The starting design is an antibody Fv that lies across a helical, largely acidic face of a DUF3077 domain-containing protein from Pseudomonas oleovorans.

Target: MSAVAKLKTAPVSSPAPDFRAHAEDGAALMLRSGRALAAAVGLIARNDMHRECEDGEDFLSPGDISGLMDAIHLIADQLVQHGEELTELMQLASPTAKE

Starting design: VH: EVQLQQSGPELVKPGASVKMSCKASGYTFTKYWMHWVKQKPGQGLEWIGYINPSSDYAKYNEKFKGKATLTSDKSSSTAYMELSSLTSEDSAVYYCARFRLDGYWGQGTLVTVSA VL: DIVMTQSPATLSVTPGDRVSLSCRASQSIGSYVHWYRQKSHESPRLLIKYAFFLLSGIPSRFSGSGSGSDFTLSINSVEPEDVGVYYCQNSYGVVVTFGSGTKLEIK

Predicted starting complex, target first:
């Protein structure tokens, strides 16, 4: 059954799952992650600008860059994990299309 | 069908390294993380870490940093774990697992560290 | 890291008993808890996702409850095939932790 058919057949008398807590957790994660990504990318961008415009040298060490790249990967993975888990939870909490 | 086929048992000496494999089939390898779990005989499950095959990024349980190294090969749909500087504390069964959706586990790789 | 504390460590029961296995998280994790059973010489098998959703093929005598930091797996009427070690798993975030396990035995 399609998602449209599921919506049409859902009975009004059954209580709907409360997703407010999950949505609040997701919103908090998105804000933290967006701010952290902006900060990490900003440092890398400033390092590139400093190399080209100021004294021709990086202010970030190779270790600093490696750590920032690891942080970016971790943040991306955390966002994907949360999105996948929320999607799966929503599917498990909703009536599945009948075949 | 999703299957995770792990490499065979290993008998190794203290101080050596061992590299084991987990071949995935029945799904798109790069869409799912591969987790690794340690289980000493008669003991519980201990999470080692995961590798994201799409980026090759790996996240480790702090306890296993420096002990375990996780890698993957997209072309063969195979995840690898290497354990270094083996001691008797490393003797265990090691599982690969895909936790997302229905929770698929390999059959385990027994590592025995003995002199 | 989020510590998952399971109790009891061992539970010896008679077939037909109702049993409850406890899992407590060191902080609130919503419903991001999964339950596994591991039979002797086998890989773990996923039973319950997100605290209370049974996987297809799992007998209805199994149920899960709880949220936040306290979670329970219940078996309404234990059968001999239910022996094994039960683990709860925290899936909040990217770091995974397992409880220490509860061994279920038949007397």
């Amino acid at each position: 059954m399609s998602a449209v058919a599921k919506l049409k057949t859902a009975p009004v008398s059954s209580p709907a799952p409360d997703f407010r807590a999950h949505a609040e957790d997701g919103a908090a994660l998105m804000l933290r992650s967006g701010r952290a990504l902006a900060a990490a990318v900003g440092l890398i961008a400033r390092n590139d600008m400093h190399r080209e415009c100021e004294d021709g040298e990086d202010f970030l060490s190779p270790g600093d860059i490696s750590g920032l790249m690891d942080a970016i990967h971790l943040i991306a993975d955390q966002l994907v994990q949360h999105g996948e888990e929320l999607t799966e939870l929503m599917q498990l909490a909703s009536p599945t299309a009948k075949e | 069908e999703v299957q995770l086929q792990q490499s065979g048992p290993e008998l190794v000496k203290p101080g050596a390294s061992v590299k084991m494999s987990c071949k995935a089939s029945g799904y798109t390898f790069t869409k799912y993380w591969m987790h690794w779990v340690k289980q000493k005989p008669g003991q519980g499950l201990e999470w080692i870490g995961y590798i994201n095959p799409s980026s090759d990024y790996a996240k480790y349980n702090e306890k296993f940093k420096g002990k375990a190294t996780l890698t993957s090969d997209k072309s063969s749909s195979t995840a690898y774990m290497e354990l270094s500087s083996l001691t008797s504390e490393d003797s265990a069964v090691y599982y690969c697992a895909r936790f997302r959706l229905d929770g698929y586990w390999g059959q385990g790789t027994l590592v025995t560290v003995s002199a | 890291d989020i510590v998952m504390t399971q109790s009891p460590a061992t539970l010896s029961v008679t077939p037909g008993d109702r049993v409850s296995l406890s899992c407590r998280a060191s902080q609130s994790i919503g419903s991001y808890v999964h339950w596994y059973r591991q039979k002797s010489h086998e890989s773990p098998r996923l039973l319950i996702k997100y605290a209370f959703f049974l996987l297809s093929g799992i007998p209805s005598r199994f149920s899960g409850s709880g949220s936040g930091s306290d979670f329970t797996l219940s078996i309404n009427s234990v059968e001999p095939e239910d022996v094994g070690v039960y683990y709860c798993q925290n899936s909040y975030g990217v770091v995974v932790t397992f409880g220490s396990g509860t061994k279920l035995e038949i007397k």

Numbering runs sequentially along each chain. Heavy-chain CDR-H2 covers the target from Asp70 to Asp77, while CDR-H3 reaches Glu84 and Glu88. Light-chain CDR-L2 continues along the helix to Ala93, and CDR-L1 meets target His22. Every structure and outcome here is computed, not measured. Each mutant is built on the best design so far, called the template.

Problem: Following heavy-chain Y50N and light-chain Y50H, how does the binder compare with the template?

Solution: It is predicted to bind far worse. Heavy-chain Tyr50 hydrogen-bonds to target Asp77, and light-chain Tyr50 hydrogen-bonds to target Glu88 while lying against Glu85, Leu89 and Leu92. The shorter replacements may not reach these partners, though the mutant has no reliable pose to check.

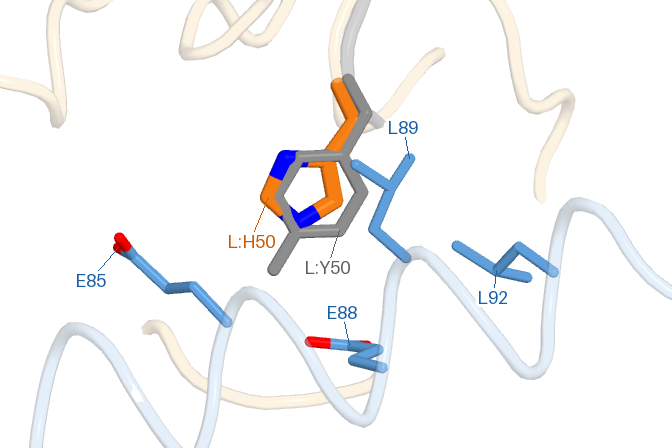
Light-chain Y50H, overlaid on the template's pose near target Glu85, Glu88, Leu89 and Leu92, with the old side chain gray, the new one orange and the target blue. Only one of the repeated predictions is pictured each time, with dashes for its possible hydrogen bonds; some don't hold up in repeat predictions, and the text doesn't count them.

Problem: Do heavy-chain Y57P and L101I damage binding?

Solution: They do; predicted binding suffers badly, and the binder cannot be placed with confidence. Heavy-chain Tyr57 covers target Asp70, His73 and Leu74, and Leu101 rests against target Glu88. Proline removes the aromatic ring and constrains the backbone, while isoleucine branches closer to it. Either could disturb its loop.

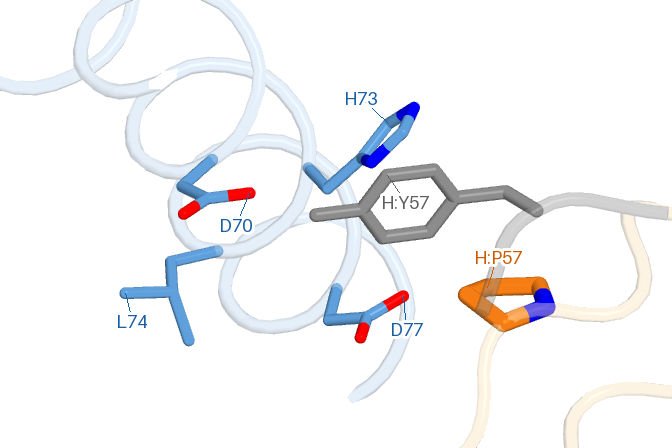
Heavy-chain Y57P beside target Asp70, His73 and Leu74.

Problem: What's the effect of light-chain G93N and V94G?

Solution: Negative, and strongly so in the prediction. Light-chain Gly93 grazes target Gln81, and Val94 sits against target Asp77 and Gln78. No dependable pose emerges, but losing valine's bulk or glycine's backbone freedom could spoil the fit of CDR-L3.

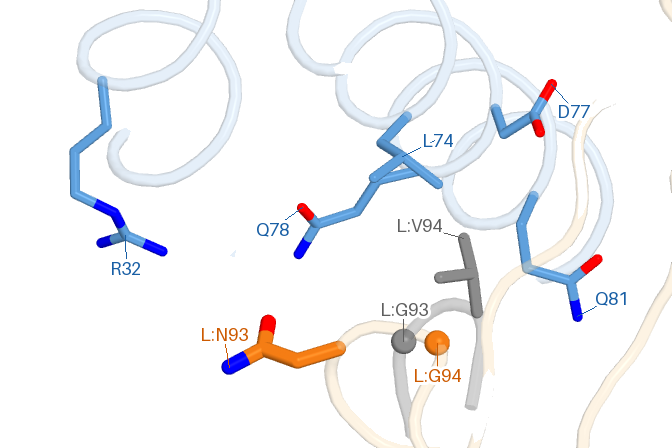
Light-chain G93N and V94G near target Asp77, Gln78 and Gln81.

Problem: Does binding get worse or better with heavy-chain Y50I and light-chain Y50G?

Solution: Much worse, the prediction says. Neither new side chain can replace the tyrosine hydrogen bonds to target Asp77 and Glu88, and glycine offers nothing to cover target Leu89 and Leu92. With the placement uncertain, this remains an inference.

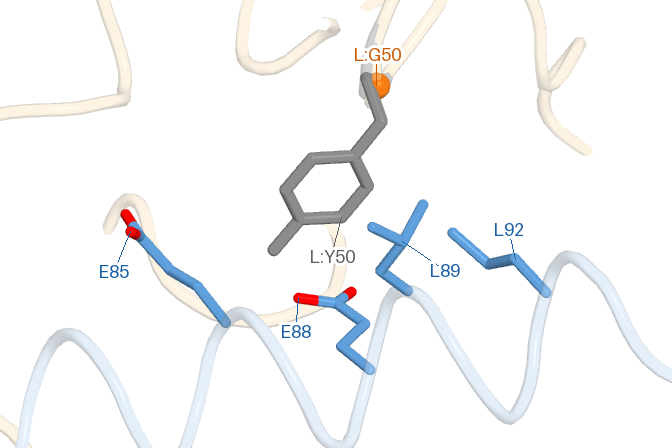
Light-chain Y50G, overlaid on the template's pose by target Glu88, Leu89 and Leu92.

Problem: With heavy-chain Y50R and R100K, how does the binder compare with the template?

Solution: It is expected to bind far worse, with no convincing pose. The template's heavy-chain Tyr50 engages target Asp77, and Arg100 forms a salt bridge with target Glu84. Both replacements are positive, so matching the target's charge seems insufficient without the right shape.

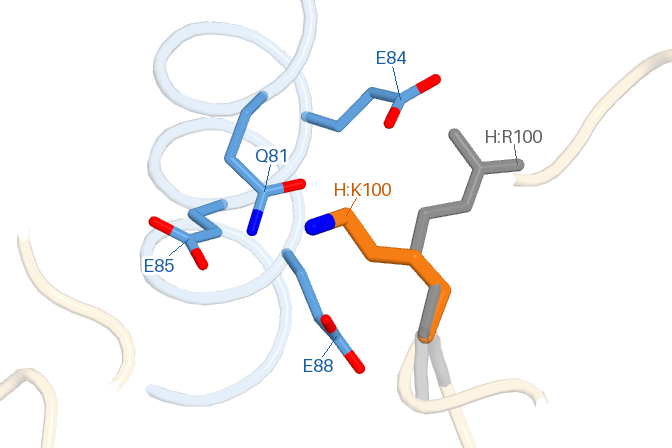
Heavy-chain R100K, overlaid on the template's pose near target Glu84, Glu85 and Glu88.

Problem: Is binding harmed by heavy-chain S55I and Y57K?

Solution: It is; modelled binding drops sharply. Heavy-chain Ser55 only brushes target His73, whereas Tyr57 lays a broad ring over that part of the helix. A flexible lysine may cover it poorly, or isoleucine may crowd the loop. The model is too uncertain to say.

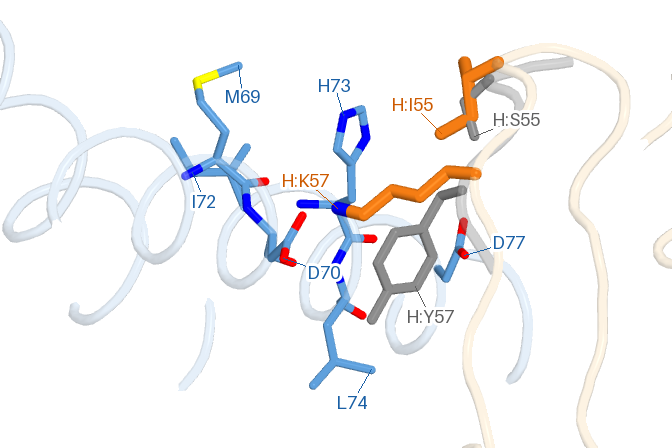
Heavy-chain S55I and Y57K, overlaid on the template's pose by target Asp70, His73 and Leu74.

Problem: What do light-chain Y50F and G93P do to binding?

Solution: Weaken it, severely, according to the prediction, which finds no trustworthy pose. Phenylalanine keeps the ring but lacks the hydroxyl for target Glu88. Proline also stiffens CDR-L3 near target Gln81, so the hydroxyl cannot take all the blame.

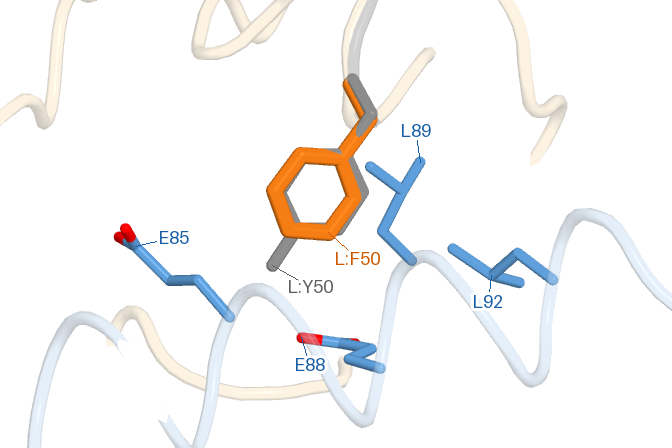
Light-chain Y50F, overlaid on the template's pose by target Glu88, Leu89 and Leu92.

Problem: Is binding worse or better with heavy-chain Y57R and K59F?

Solution: Far worse, most likely, as the predicted complex loses any well-defined arrangement. Heavy-chain Tyr57 and Lys59 both touch target Leu74. The mutant effectively swaps their aromatic and positive characters, which suggests that it matters exactly where the ring sits.

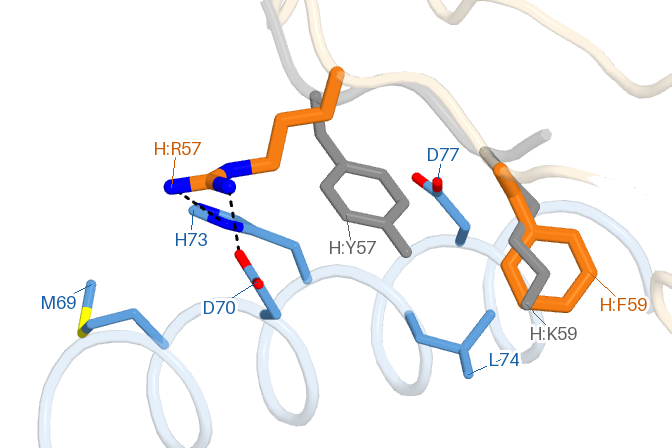
Heavy-chain Y57R and K59F near target Asp70, His73 and Leu74.

Problem: Following heavy-chain S55T and light-chain V94L, how does the binder compare with the template?

Solution: It is predicted to bind comparably. Heavy-chain Thr55 skims target His73, as serine does. In a shifted pose, the longer light-chain Leu94 keeps target Asp77 and Gln78 and adds Gln81. That brings no clear gain, so the template stays.

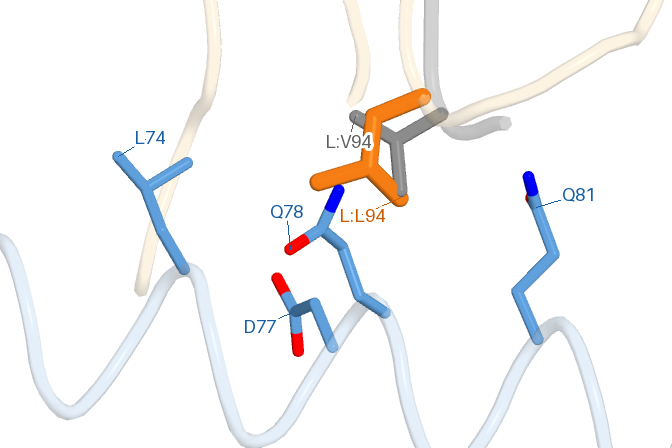
Light-chain V94L by target Asp77, Gln78 and Gln81, with the old binder laid onto the new pose.

Problem: Do heavy-chain Y50D and Y57F damage binding?

Solution: They do; computed binding falls steeply, leaving no credible pose. Heavy-chain Asp50 would put a negative charge where tyrosine hydrogen-bonds to target Asp77. Repulsion is a plausible cause, since Y57F removes only a hydroxyl from the ring over target His73 and Leu74.

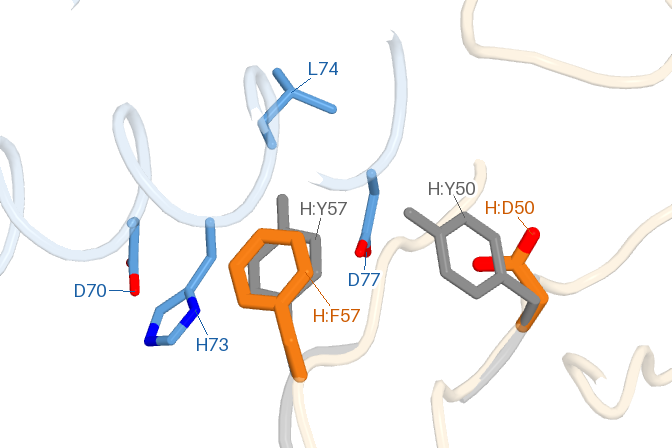
Heavy-chain Y50D and Y57F, overlaid on the template's pose near target His73, Leu74 and Asp77.

Problem: What's the effect of heavy-chain W33L and Y57F?

Solution: Positive, by prediction, and this mutant becomes the template. Heavy-chain Phe57 keeps tyrosine's contacts with target Asp70, His73 and Leu74, which casts more suspicion on Y50D in the previous mutant. Leu33 only grazes target Asp77 and Gln81, where tryptophan presses against them. The binder resettles, bringing heavy-chain Asn52 against target Asp77 and light-chain Val94 against target Gln81. Less bulk may allow a better fit, but neither substitution is tested alone.

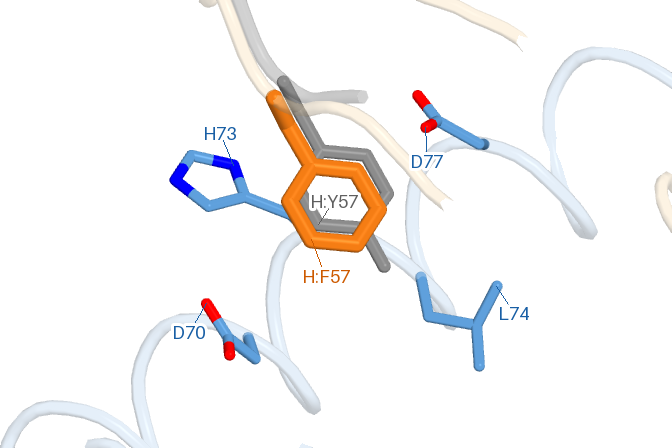
Heavy-chain Y57F against target Asp70, His73 and Leu74.

Problem: Does binding get worse or better with heavy-chain R100L and light-chain F52A?

Solution: Much worse, in all likelihood, with the prediction unable to settle on a pose. Leucine cannot form heavy-chain Arg100's salt bridge to target Glu84. Light-chain Phe52 makes only glancing contact with target Ser14, so the arginine looks like the greater loss.

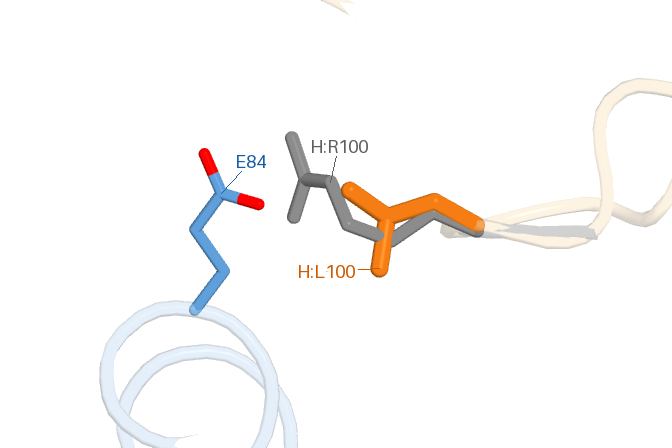
Heavy-chain R100L, overlaid on the template's pose beside target Glu84.

Problem: Following light-chain G30L and V94L, how does the binder compare with the template?

Solution: It is predicted to bind better and becomes the new template. Light-chain Gly30 has no steady contact, but Leu30 reaches target Ala21, His22 and Asp25. Leu94 keeps valine's partners and adds target Leu74 and a backbone hydrogen bond to Gln78. As the binder moves, heavy-chain Arg100 gains salt bridges to target Glu85 and Glu88, and light-chain Ser31 gains a backbone hydrogen bond to target His22, although heavy-chain Asn52 loses its packing against target Asp77. Both leucines plausibly fill spare room. The earlier neutral mutant containing V94L hints at a role for Leu30, but its background differs.

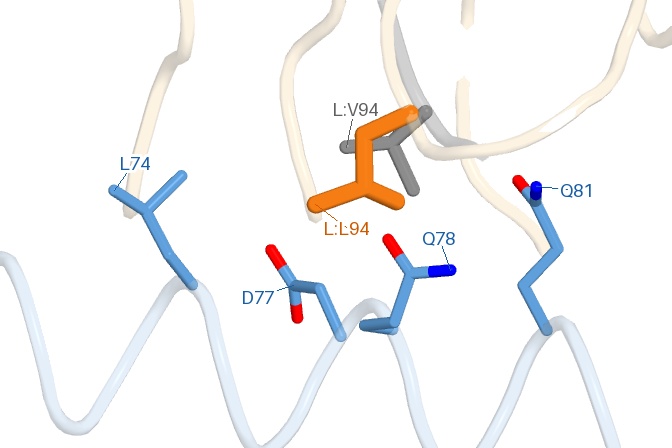
Light-chain V94L among target Leu74, Asp77, Gln78 and Gln81.

Problem: On this template, do heavy-chain R100L and light-chain F52A damage binding?

Solution: They do; predicted binding suffers heavily. Heavy-chain Leu100 touches target Gln81 and Glu84 but forfeits the salt bridges to Glu84, Glu85 and Glu88. Light-chain Phe52 now lies along target Pro15, Ala16 and Pro17, a loop contact that alanine fails to keep. In the altered pose, light-chain Ser31 and Gly93 also lose hydrogen bonds to target His22 and Gln81, respectively. Both substitutions may contribute.

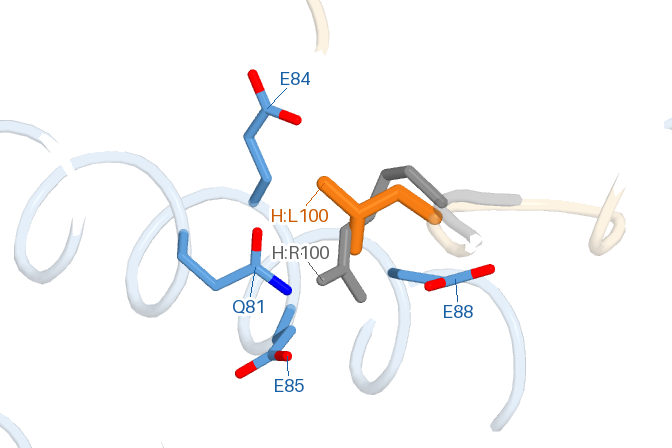
Heavy-chain R100L near target Gln81, Glu84, Glu85 and Glu88, with the old binder laid onto the new pose.

Problem: What's the effect of heavy-chain S55M and light-chain Y32N?

Solution: Neutral, as modelled, so the template stays. Heavy-chain Met55 rests against target His73 and Ala76, where serine hardly reaches. Light-chain Asn32 gives up tyrosine's hydrogen bond to target His22 and only brushes His22 and Glu85. Heavy-chain Arg100 also loses its bridge to target Glu85, and light-chain Ser31 a hydrogen bond to target His22. Gains and losses may cancel.

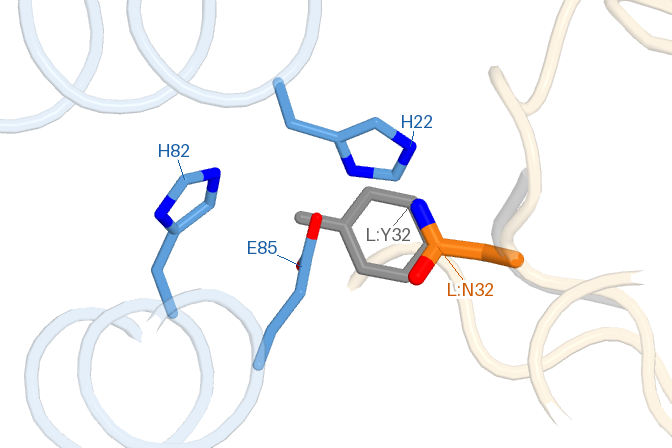
Light-chain Y32N near target His22 and Glu85.

The best design carries heavy-chain W33L and Y57F with light-chain G30L and V94L. Its modelled interface is confident, and it is predicted to bind far better than the starting design.

Final design: VH: EVQLQQSGPELVKPGASVKMSCKASGYTFTKYLMHWVKQKPGQGLEWIGYINPSSDFAKYNEKFKGKATLTSDKSSSTAYMELSSLTSEDSAVYYCARFRLDGYWGQGTLVTVSA VL: DIVMTQSPATLSVTPGDRVSLSCRASQSILSYVHWYRQKSHESPRLLIKYAFFLLSGIPSRFSGSGSGSDFTLSINSVEPEDVGVYYCQNSYGLVVTFGSGTKLEIK

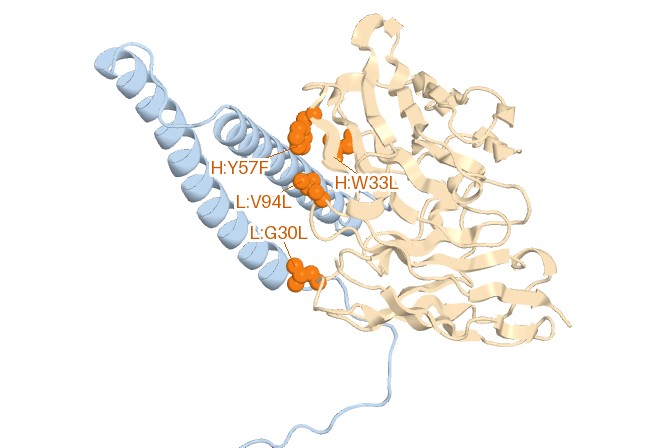
The final complex, with the target pale blue, the binder pale orange and the substituted side chains as orange spheres.

The predictions favor precisely placed hydrogen-bond donors and positive charge against this target's acidic helix: heavy-chain Tyr50 at target Asp77, light-chain Tyr50 at target Glu88, and heavy-chain Arg100 among target Glu84, Glu85 and Glu88. Every mutant that alters one of these fares far worse, though each carries a second substitution.

Around those anchors, they favor nonpolar coverage. That means an aromatic ring at heavy-chain position 57 over target His73 and Leu74, light-chain Phe52 along the target's Pro15 to Pro17 loop, and leucines at light-chain positions 30 and 94, facing target His22 and Gln78, respectively. Heavy-chain position 33 can be smaller than tryptophan, and heavy-chain 55 and light-chain 32 allow some variation.

They argue against an acid facing target Asp77, proline or a basic side chain at heavy-chain position 57, and, more tentatively, replacing light-chain Gly93 or shrinking its neighbor at 94 to glycine.